Editing a nanobody against a Bacteroidota response regulator

The target is a response regulator from Bacteroidota, possibly a single domain of it.

Target sequence: MKKIAVLDDDLVVLEILEVALGNLYEVKLFDHPNKLISYLDNELPDLIVMDYLLHEKNGDLISKQIKENPVTNHIPIIMFSASILKPEIIENSKCDAYIAKPFDLAELENTIAHHLQNHS

Starting nanobody, numbered sequentially: EVQLVESGGGLVQAGGSLRLSCAASGFTFIIAWATWYRQAPGKEREWVAAIMSSGRTGYADSVKGRFTISRDNSKNTVYLQMNSLKPEDTAVYYCNVFVFDEDGNYGAYWGQGTQVTVSS

Folding the sequences together gives this model.
């Protein structure tokens, strides 16, 4: 069973994603970036879903750090945000996909499956 | 307040060795990840080697077997041992550290760079 890490400071979003994805994947939930970073030191998920707006800091730094670290850079990252992001922010994050909130669960599931299929 | 000082660069003959150091001071942050990058004239900056807090490492294909990244957490210092140097390794080398504190703040910091020149 593929392992998905989800980072979002909104606990309601985390619960929704655990329910929606938990039938198909092993879902690991993180409400703070430092918990995800500590997890990555010891385990590597097959894909990461993360929110752009995290505790008044932007998730694009986290996404960029993961993608520029040769230990973790193979992990696909799907970023989503309620904010309209400038194209340079998305490009600089180096994420593999971007989804606007409120998100369509079918779109998210299809995007996850696509990037896991290409990565496996 | 966070200060990074790279040292150890210089001019060396092809086949030679250099050891770069990146010393961090002025903070109580935990260094989670450290990465060496390099930038040759007219080229984009590229990652070279990374080390995680667990001690896991990763290397660019062009330096595998020749370069070794290491860290000394007691000195807040990261090292890059560069052996079997080639003219293609000529670049300014930068260290980047990704840090977090116990309060959940995080950031990425760059050193000023140190020149490595490999002559034939």
């Amino acid at each position: 069973m593929k392992k998905i890490a989800v980072l979002d400071d909104d606990l309601v979003v985390l619960e929704i994603l655990e329910v929606a994805l938990g039938n198909l994947y092993e879902v690991k939930l993180f409400d703070h970036p430092n918990k995800l970073i500590s997890y990555l030191d010891n385990e590597l998920p097959d894909l990461i879903v993360m929110d752009y707006l995290l505790h008044e800091k932007n998730g694009d730094l986290i996404s960029k750090q993961i993608k520029e670290n040769p230990v973790t850079n193979h992990i696909p990252i799907i970023m989503f945000s309620a904010s309209i992001l400038k194209p340079e922010i998305i490009e600089n994050s180096k994420c593999d996909a971007y989804i606007a909130k409120p998100f369509d669960l079918a779109e998210l599931e299809n995007t996850i499956a696509h990037h896991l299929q290409n990565h496996s | 307040e966070v200060q990074l000082v790279e040292s150890g660069g210089g001019l060396v003959q092809a086949g030679g060795s250099l050891r770069l150091s990146c010393a961090a001071s002025g903070f109580t942050f935990i260094i989670a990840w450290a990465t060496w990058y390099r930038q040759a004239p007219g080229k984009e900056r590229e990652w070279v080697a990374a080390i995680m807090s667990s001690g896991r490492t990763g290397y660019a294909d062009s330096v595998k077997g020749r370069f070794t990244i290491s860290r000394d957490n007691s000195k807040n210092t990261v090292y890059l041992q560069m052996n079997s140097l080639k003219p293609e390794d000529t670049a300014v080398y930068y260290c980047n550290v990704f840090v977090f504190d116990e309060d959940g703040n995080y950031g990425a910091y760059w050193g000023q760079g140190t020149q490595v020149t490999v002559s034939s």

All structures and binding effects here are computed rather than measured, and may be mistaken.

Q: Binder Trp33 in CDR1 lies against the target's Ile37, Leu40, Gln65, Ile66 and Asn69 and hydrogen-bonds to Asp41. Binder Met52 in CDR2 touches target Leu40, Asp41 and Val71. What does W33Y/M52F do?

A: Predicted binding is weaker, and the starting design remains the incumbent. The mutant has no reliable pose, and the edits' effects cannot be separated.

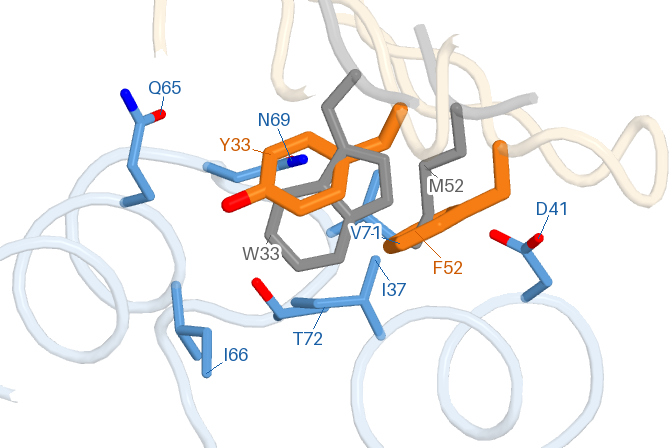
W33Y/M52F near target Ile37, Asp41 and Val71, with old side chains gray, new ones orange and target residues blue. Here and below, any dashes link polar atoms that lie close in one sampled model; the discussion ignores those that don't recur across predictions.

Q: Binder Ser54 in CDR2 touches target Asp41 and hydrogen-bonds to its backbone. How does S54Q fare?

A: The modelled interface improves, making this mutant the incumbent. Gln54 bonds to Asp41 through its own backbone, and binder Gly55 and Arg56 gain bonds to Asp41, although Tyr106 loses target Lys57. The benefit may come from the loop resettling.

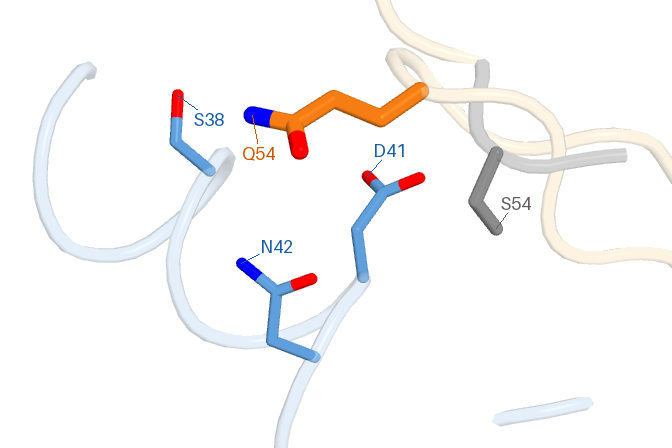
S54Q beside target Ser38, Asp41 and Asn42.

Q: Binder Ala108 in CDR3 grazes target Leu61 and Gln65. What follows from A108Q?

A: Predicted binding holds level, so the incumbent stays. The glutamine rests against target Gln65, apparently adding little.

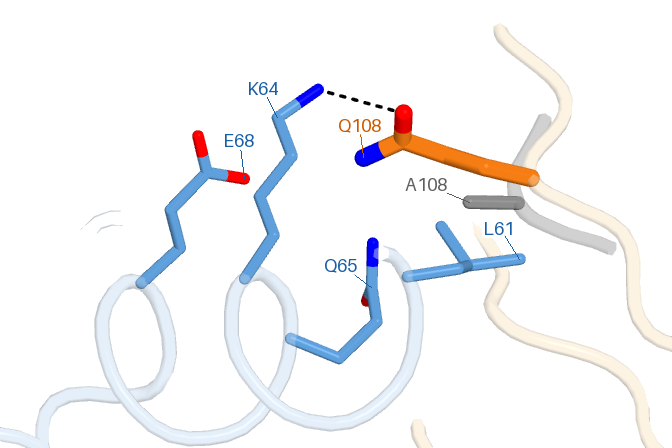
A108Q near target Leu61, Gln65 and Glu68.

Q: Binder Trp33 covers target Ile37, Leu40, Gln65, Ile66 and Asn69. What happens with W33V?

A: The modelled interface deteriorates sharply, and the edit is dropped. No dependable pose emerges. Valine is probably too small to span this partly hydrophobic helical surface.

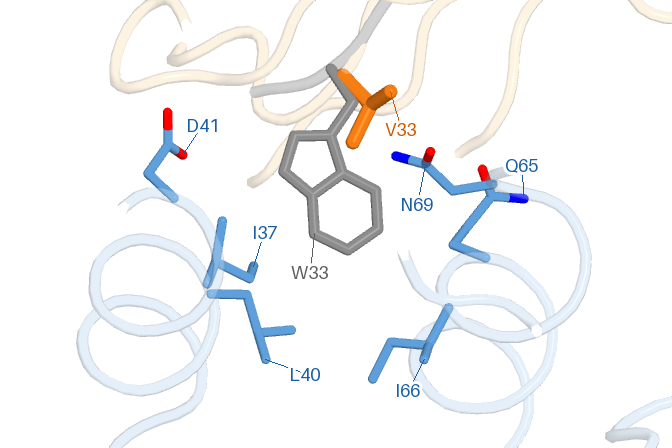
W33V laid onto the earlier pose, near target Ile37, Leu40 and Ile66.

Q: Binder Ala32 in CDR1 brushes target Ile37, while Tyr106 in CDR3 touches target Pro33 and Ile62 and hydrogen-bonds to Asn34. What about A32I/Y106T?

A: The predicted effect is negative, and neither edit is kept. The pose is uncertain. Losing the tyrosine's reach could matter, but so could crowding at position 32.

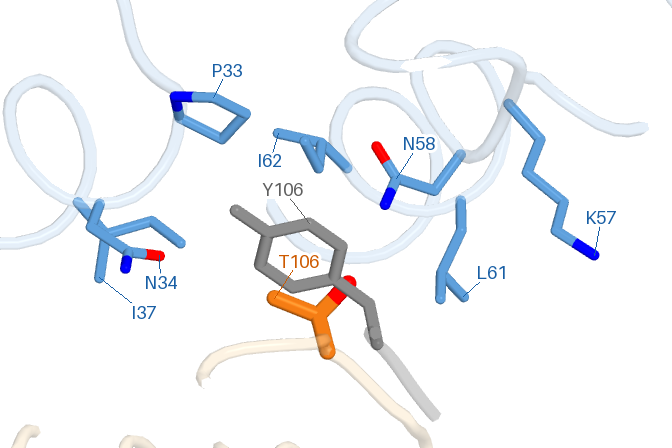
Y106T near target Pro33, Asn34 and Ile62.

Q: Binder Phe98 in CDR3 sits against target Ile37 and Gln65. How does F98W compare?

A: Predicted binding is much weaker, so Phe98 stays. The mutant finds no convincing pose, perhaps because the larger ring does not fit against the target helices.

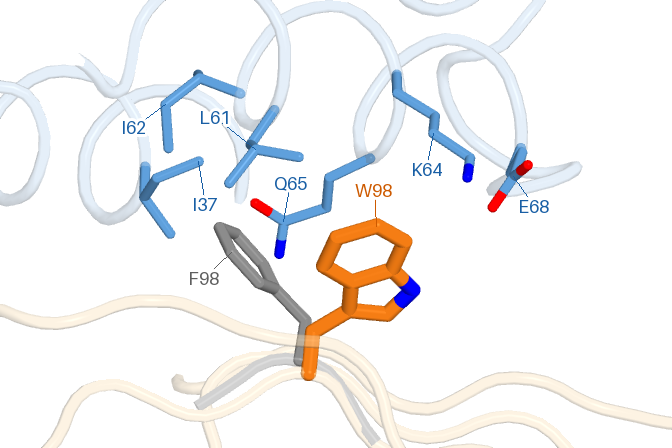
F98W near target Ile37, Ile62 and Gln65.

Q: Binder Gly58 in CDR2 only skims target Val71, as Gly107 in CDR3 does target Leu61. What does G58P/G107L bring?

A: A strongly negative predicted effect leaves the incumbent in place. There is no trustworthy pose. Either edit might strain a backbone shape that glycine allows.

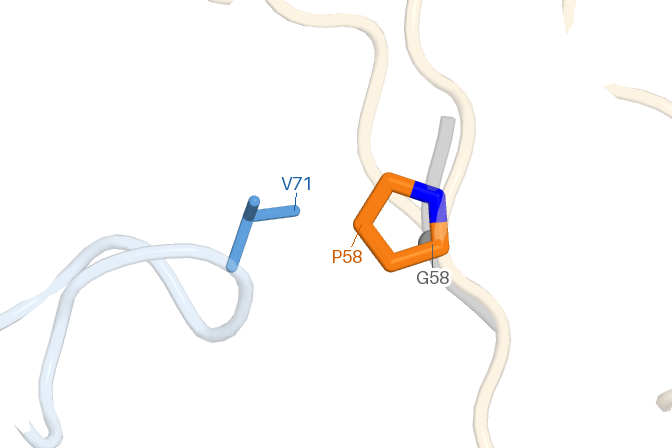
G58P laid onto the earlier pose, beside target Val71.

Q: Binder Gln54 touches target Asp41 and bonds to it through its own backbone, and Phe100 in CDR3 leans on target Asn34. What comes of Q54S/F100G?

A: Predicted binding is stronger, and both edits carry forward. Ser54 resumes its original contacts, while Gly100 makes no lasting ones. Binder Trp33 regains its bond to Asp41, and Phe98 reaches target Ile62. Since the mutant differs from the start only by F100G, removing that ring probably helps, perhaps by letting CDR3 settle.

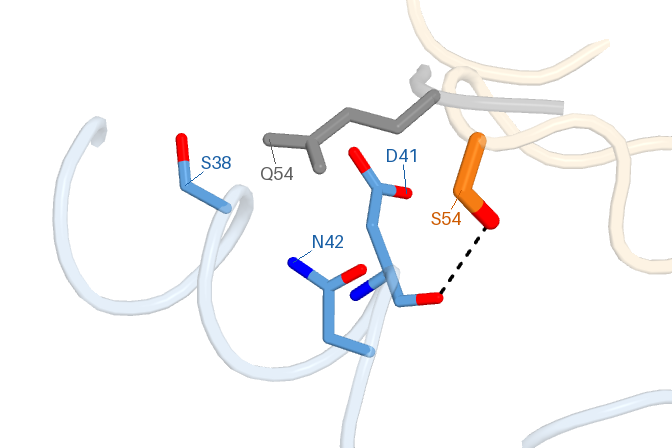
Q54S beside target Ser38, Asp41 and Asn42.

Q: Binder Gly58 makes only a glancing contact with target Val71. What does G58K do?

A: The modelled interface improves, and Lys58 joins the incumbent. It lies along target Pro70 and Val71 and hydrogen-bonds to the Pro70 backbone, while binder Arg56 lets go of Val71. Lysine plausibly suits this loop by offering a hydrocarbon stem for packing and an amine for an exposed carbonyl.

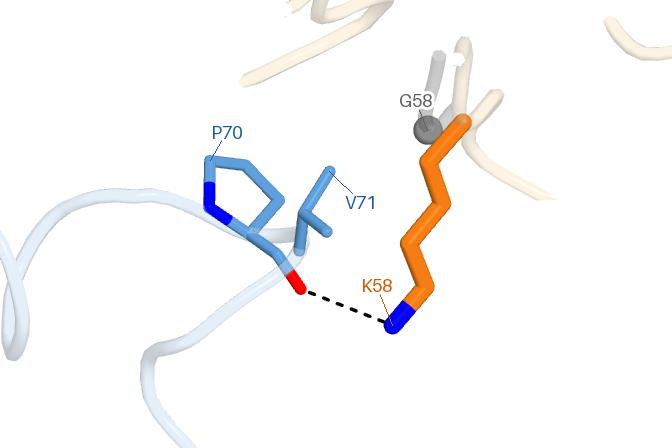
G58K beside target Pro70 and Val71.

Q: Binder Lys58 touches target Pro70 and Val71 and bonds to the Pro70 backbone. What is the effect of K58F?

A: Predicted binding weakens, so lysine remains. The ring keeps Val71 but loses Pro70, and hydrogen bonds rearrange elsewhere. Hydrophobic bulk seems a poor substitute for a flexible hydrogen-bond donor.

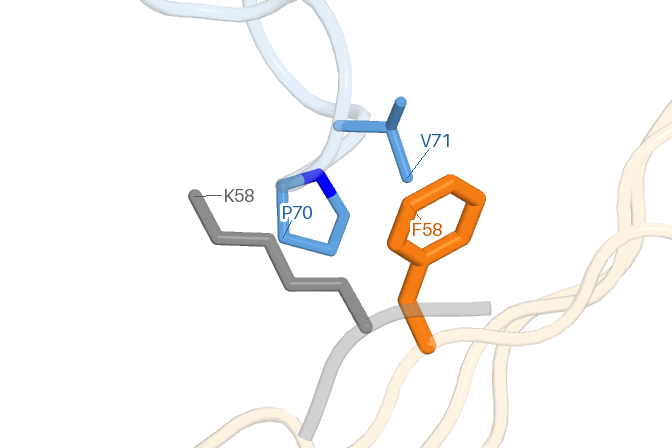
K58F beside target Pro70 and Val71.

Q: Binder Asp103 in CDR3 lightly touches target His32, Asn34 and Lys57. How does D103N fare?

A: The predicted effect is neutral, and the edit is set aside. Asparagine makes the same faint contacts, suggesting that the charge matters little.

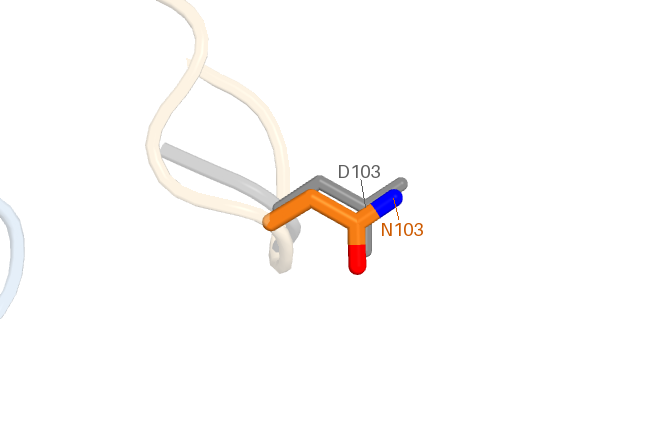
D103N, with no target residue close enough to draw.

Q: Binder Ser53 in CDR2 bonds to target Asp41 through backbone and side chain, and Ala108 touches target Gln65. What happens with S53P/A108T?

A: The modelled interface is about as good as before, and the incumbent stands. Pro53 touches Asp41 without bonding, and Thr108 keeps Gln65. New bonds from binder Ser54 to Asp41 may compensate.

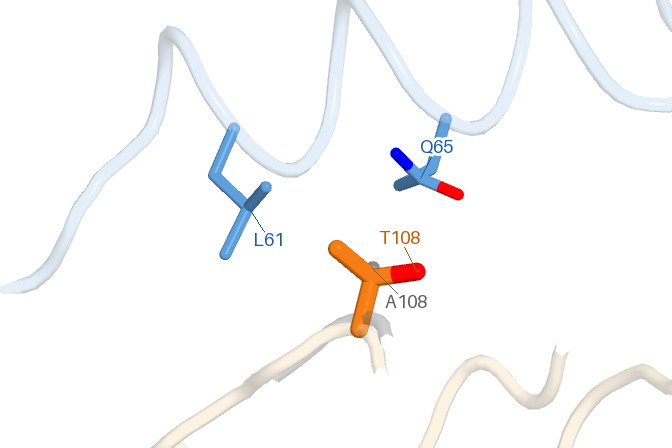
A108T near target Leu61 and Gln65.

Q: Binder Asp103 still just grazes target His32, Asn34 and Lys57. What about D103S?

A: Predicted binding is essentially unchanged, so aspartate stays. Ser103 bonds to target Lys57 through its backbone, which needs no particular side chain.

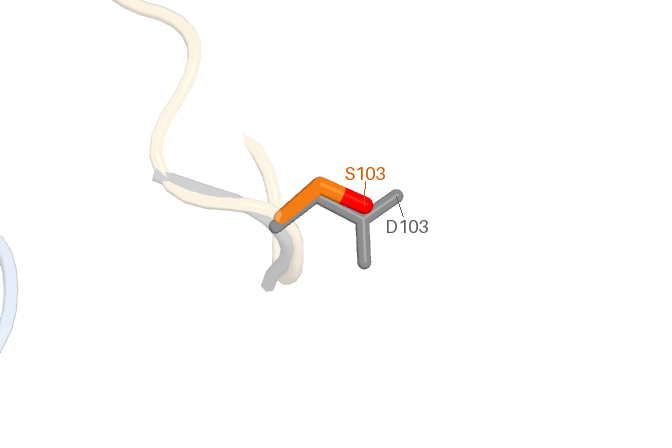
D103S, with no target residue near enough to show.

Q: Binder Phe98 rests on target Ile37 and Gln65. What follows from F98S?

A: The modelled interface deteriorates badly, and the mutant is discarded. Serine loses Ile37 and scarcely reaches Gln65, while binder Glu102 and Tyr106 lose their bonds to target Asn34. With tryptophan also disfavored, this site seems to need hydrophobic bulk of about phenylalanine's size.

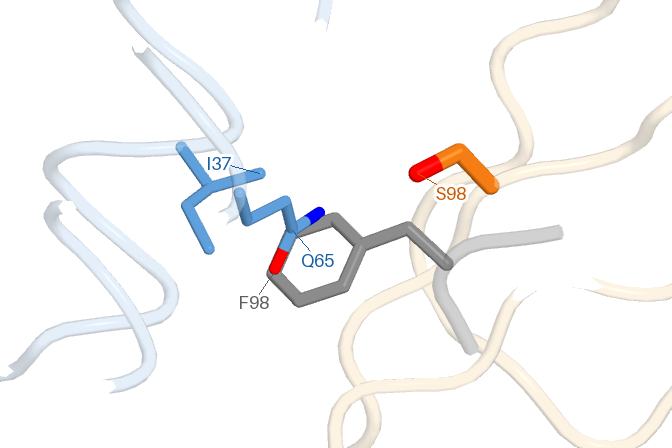
F98S near target Ile37 and Gln65.

Q: Both the backbone and the hydroxyl of binder Ser53 bond to target Asp41. What does S53G do?

A: The predicted effect is positive, giving a new incumbent. Gly53 keeps only the backbone bond, so the contacts do not explain the gain. Glycine may let the loop turn more comfortably.

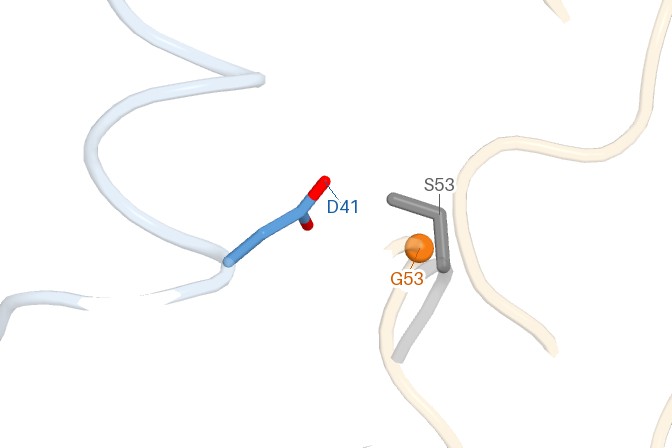
S53G beside target Asp41.

Q: Binder Gly53 bonds to target Asp41 through its backbone. Binder Tyr106 touches target Asn34, Ile37 and Ile62 and bonds to Asn34. How does G53S/Y106L compare?

A: Predicted binding is far weaker, and the incumbent holds. Ser53 restores its hydroxyl bond. Leu106 touches target Ile37, Asn58 and Ile62 but loses Asn34, and the backbones of binder Glu102 and Asp103 release target Asn34 and His32. Undoing S53G likely costs something, and losing the tyrosine may add to it.

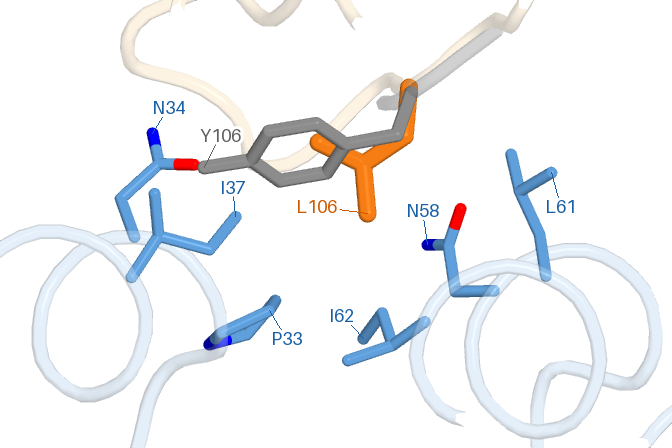
Y106L near target Asn34, Ile37 and Ile62.

Q: Binder Trp33 contacts target Ile37, Leu40, Gln65, Ile66 and Asn69 and bonds to Asp41. What does W33Y do alone?

A: The modelled interface deteriorates, so tryptophan is retained. Tyrosine keeps only Ile37 and Asn69. Like valine, it apparently cannot replace the indole's broad face and well-placed NH.

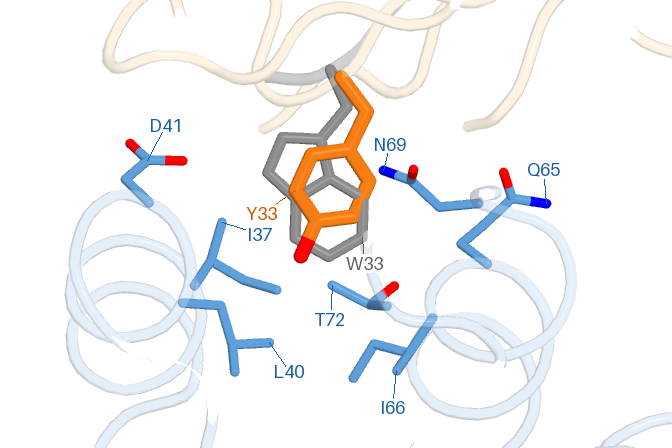
W33Y near target Ile37, Asp41 and Asn69.

The best design carries S53G/G58K/F100G. Its predicted binding is far stronger than that of the start, and its modelled pose is confident.

Final sequence: EVQLVESGGGLVQAGGSLRLSCAASGFTFIIAWATWYRQAPGKEREWVAAIMGSGRTKYADSVKGRFTISRDNSKNTVYLQMNSLKPEDTAVYYCNVFVGDEDGNYGAYWGQGTQVTVSS

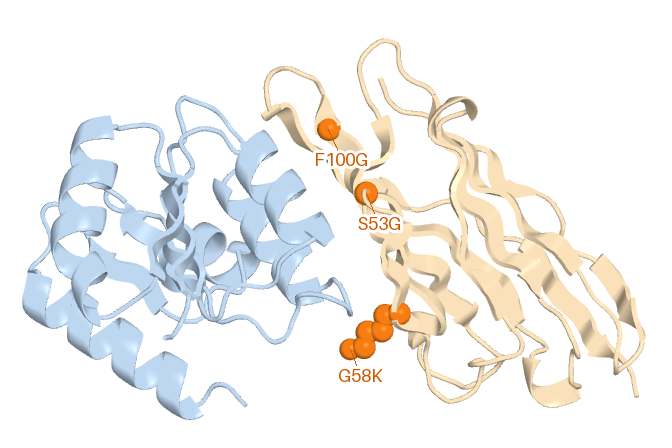
The final complex, with the target pale blue, the binder pale orange and side chains that differ from the start as orange spheres.

The predictions favor aromatic side chains of the right size against the target's helices. Binder Trp33 spans target Ile37, Leu40, Gln65, Ile66 and Asn69 and bonds to Asp41, while binder Phe98 covers target Ile37, Ile62 and Gln65. Binder Tyr106 combines packing with a bond to target Asn34, though it was never edited alone.

Around this core, the models favor hydrogen bonds from binder Gly53 and Ser54 to target Asp41, and from the CDR3 backbone to target His32, Asn34 and Lys57. The target's Pro70 and Val71 loop meets binder Thr35, Trp47, Ala50 and Met52, and favors the long, flexible donor Lys58. Glycine appears to suit binder positions 53 and 100, while 103 and 108 tolerate the polar replacements tried.

The predictions argue against shrinking binder Trp33, making Phe98 either larger or small and polar, and trading Lys58 for phenylalanine.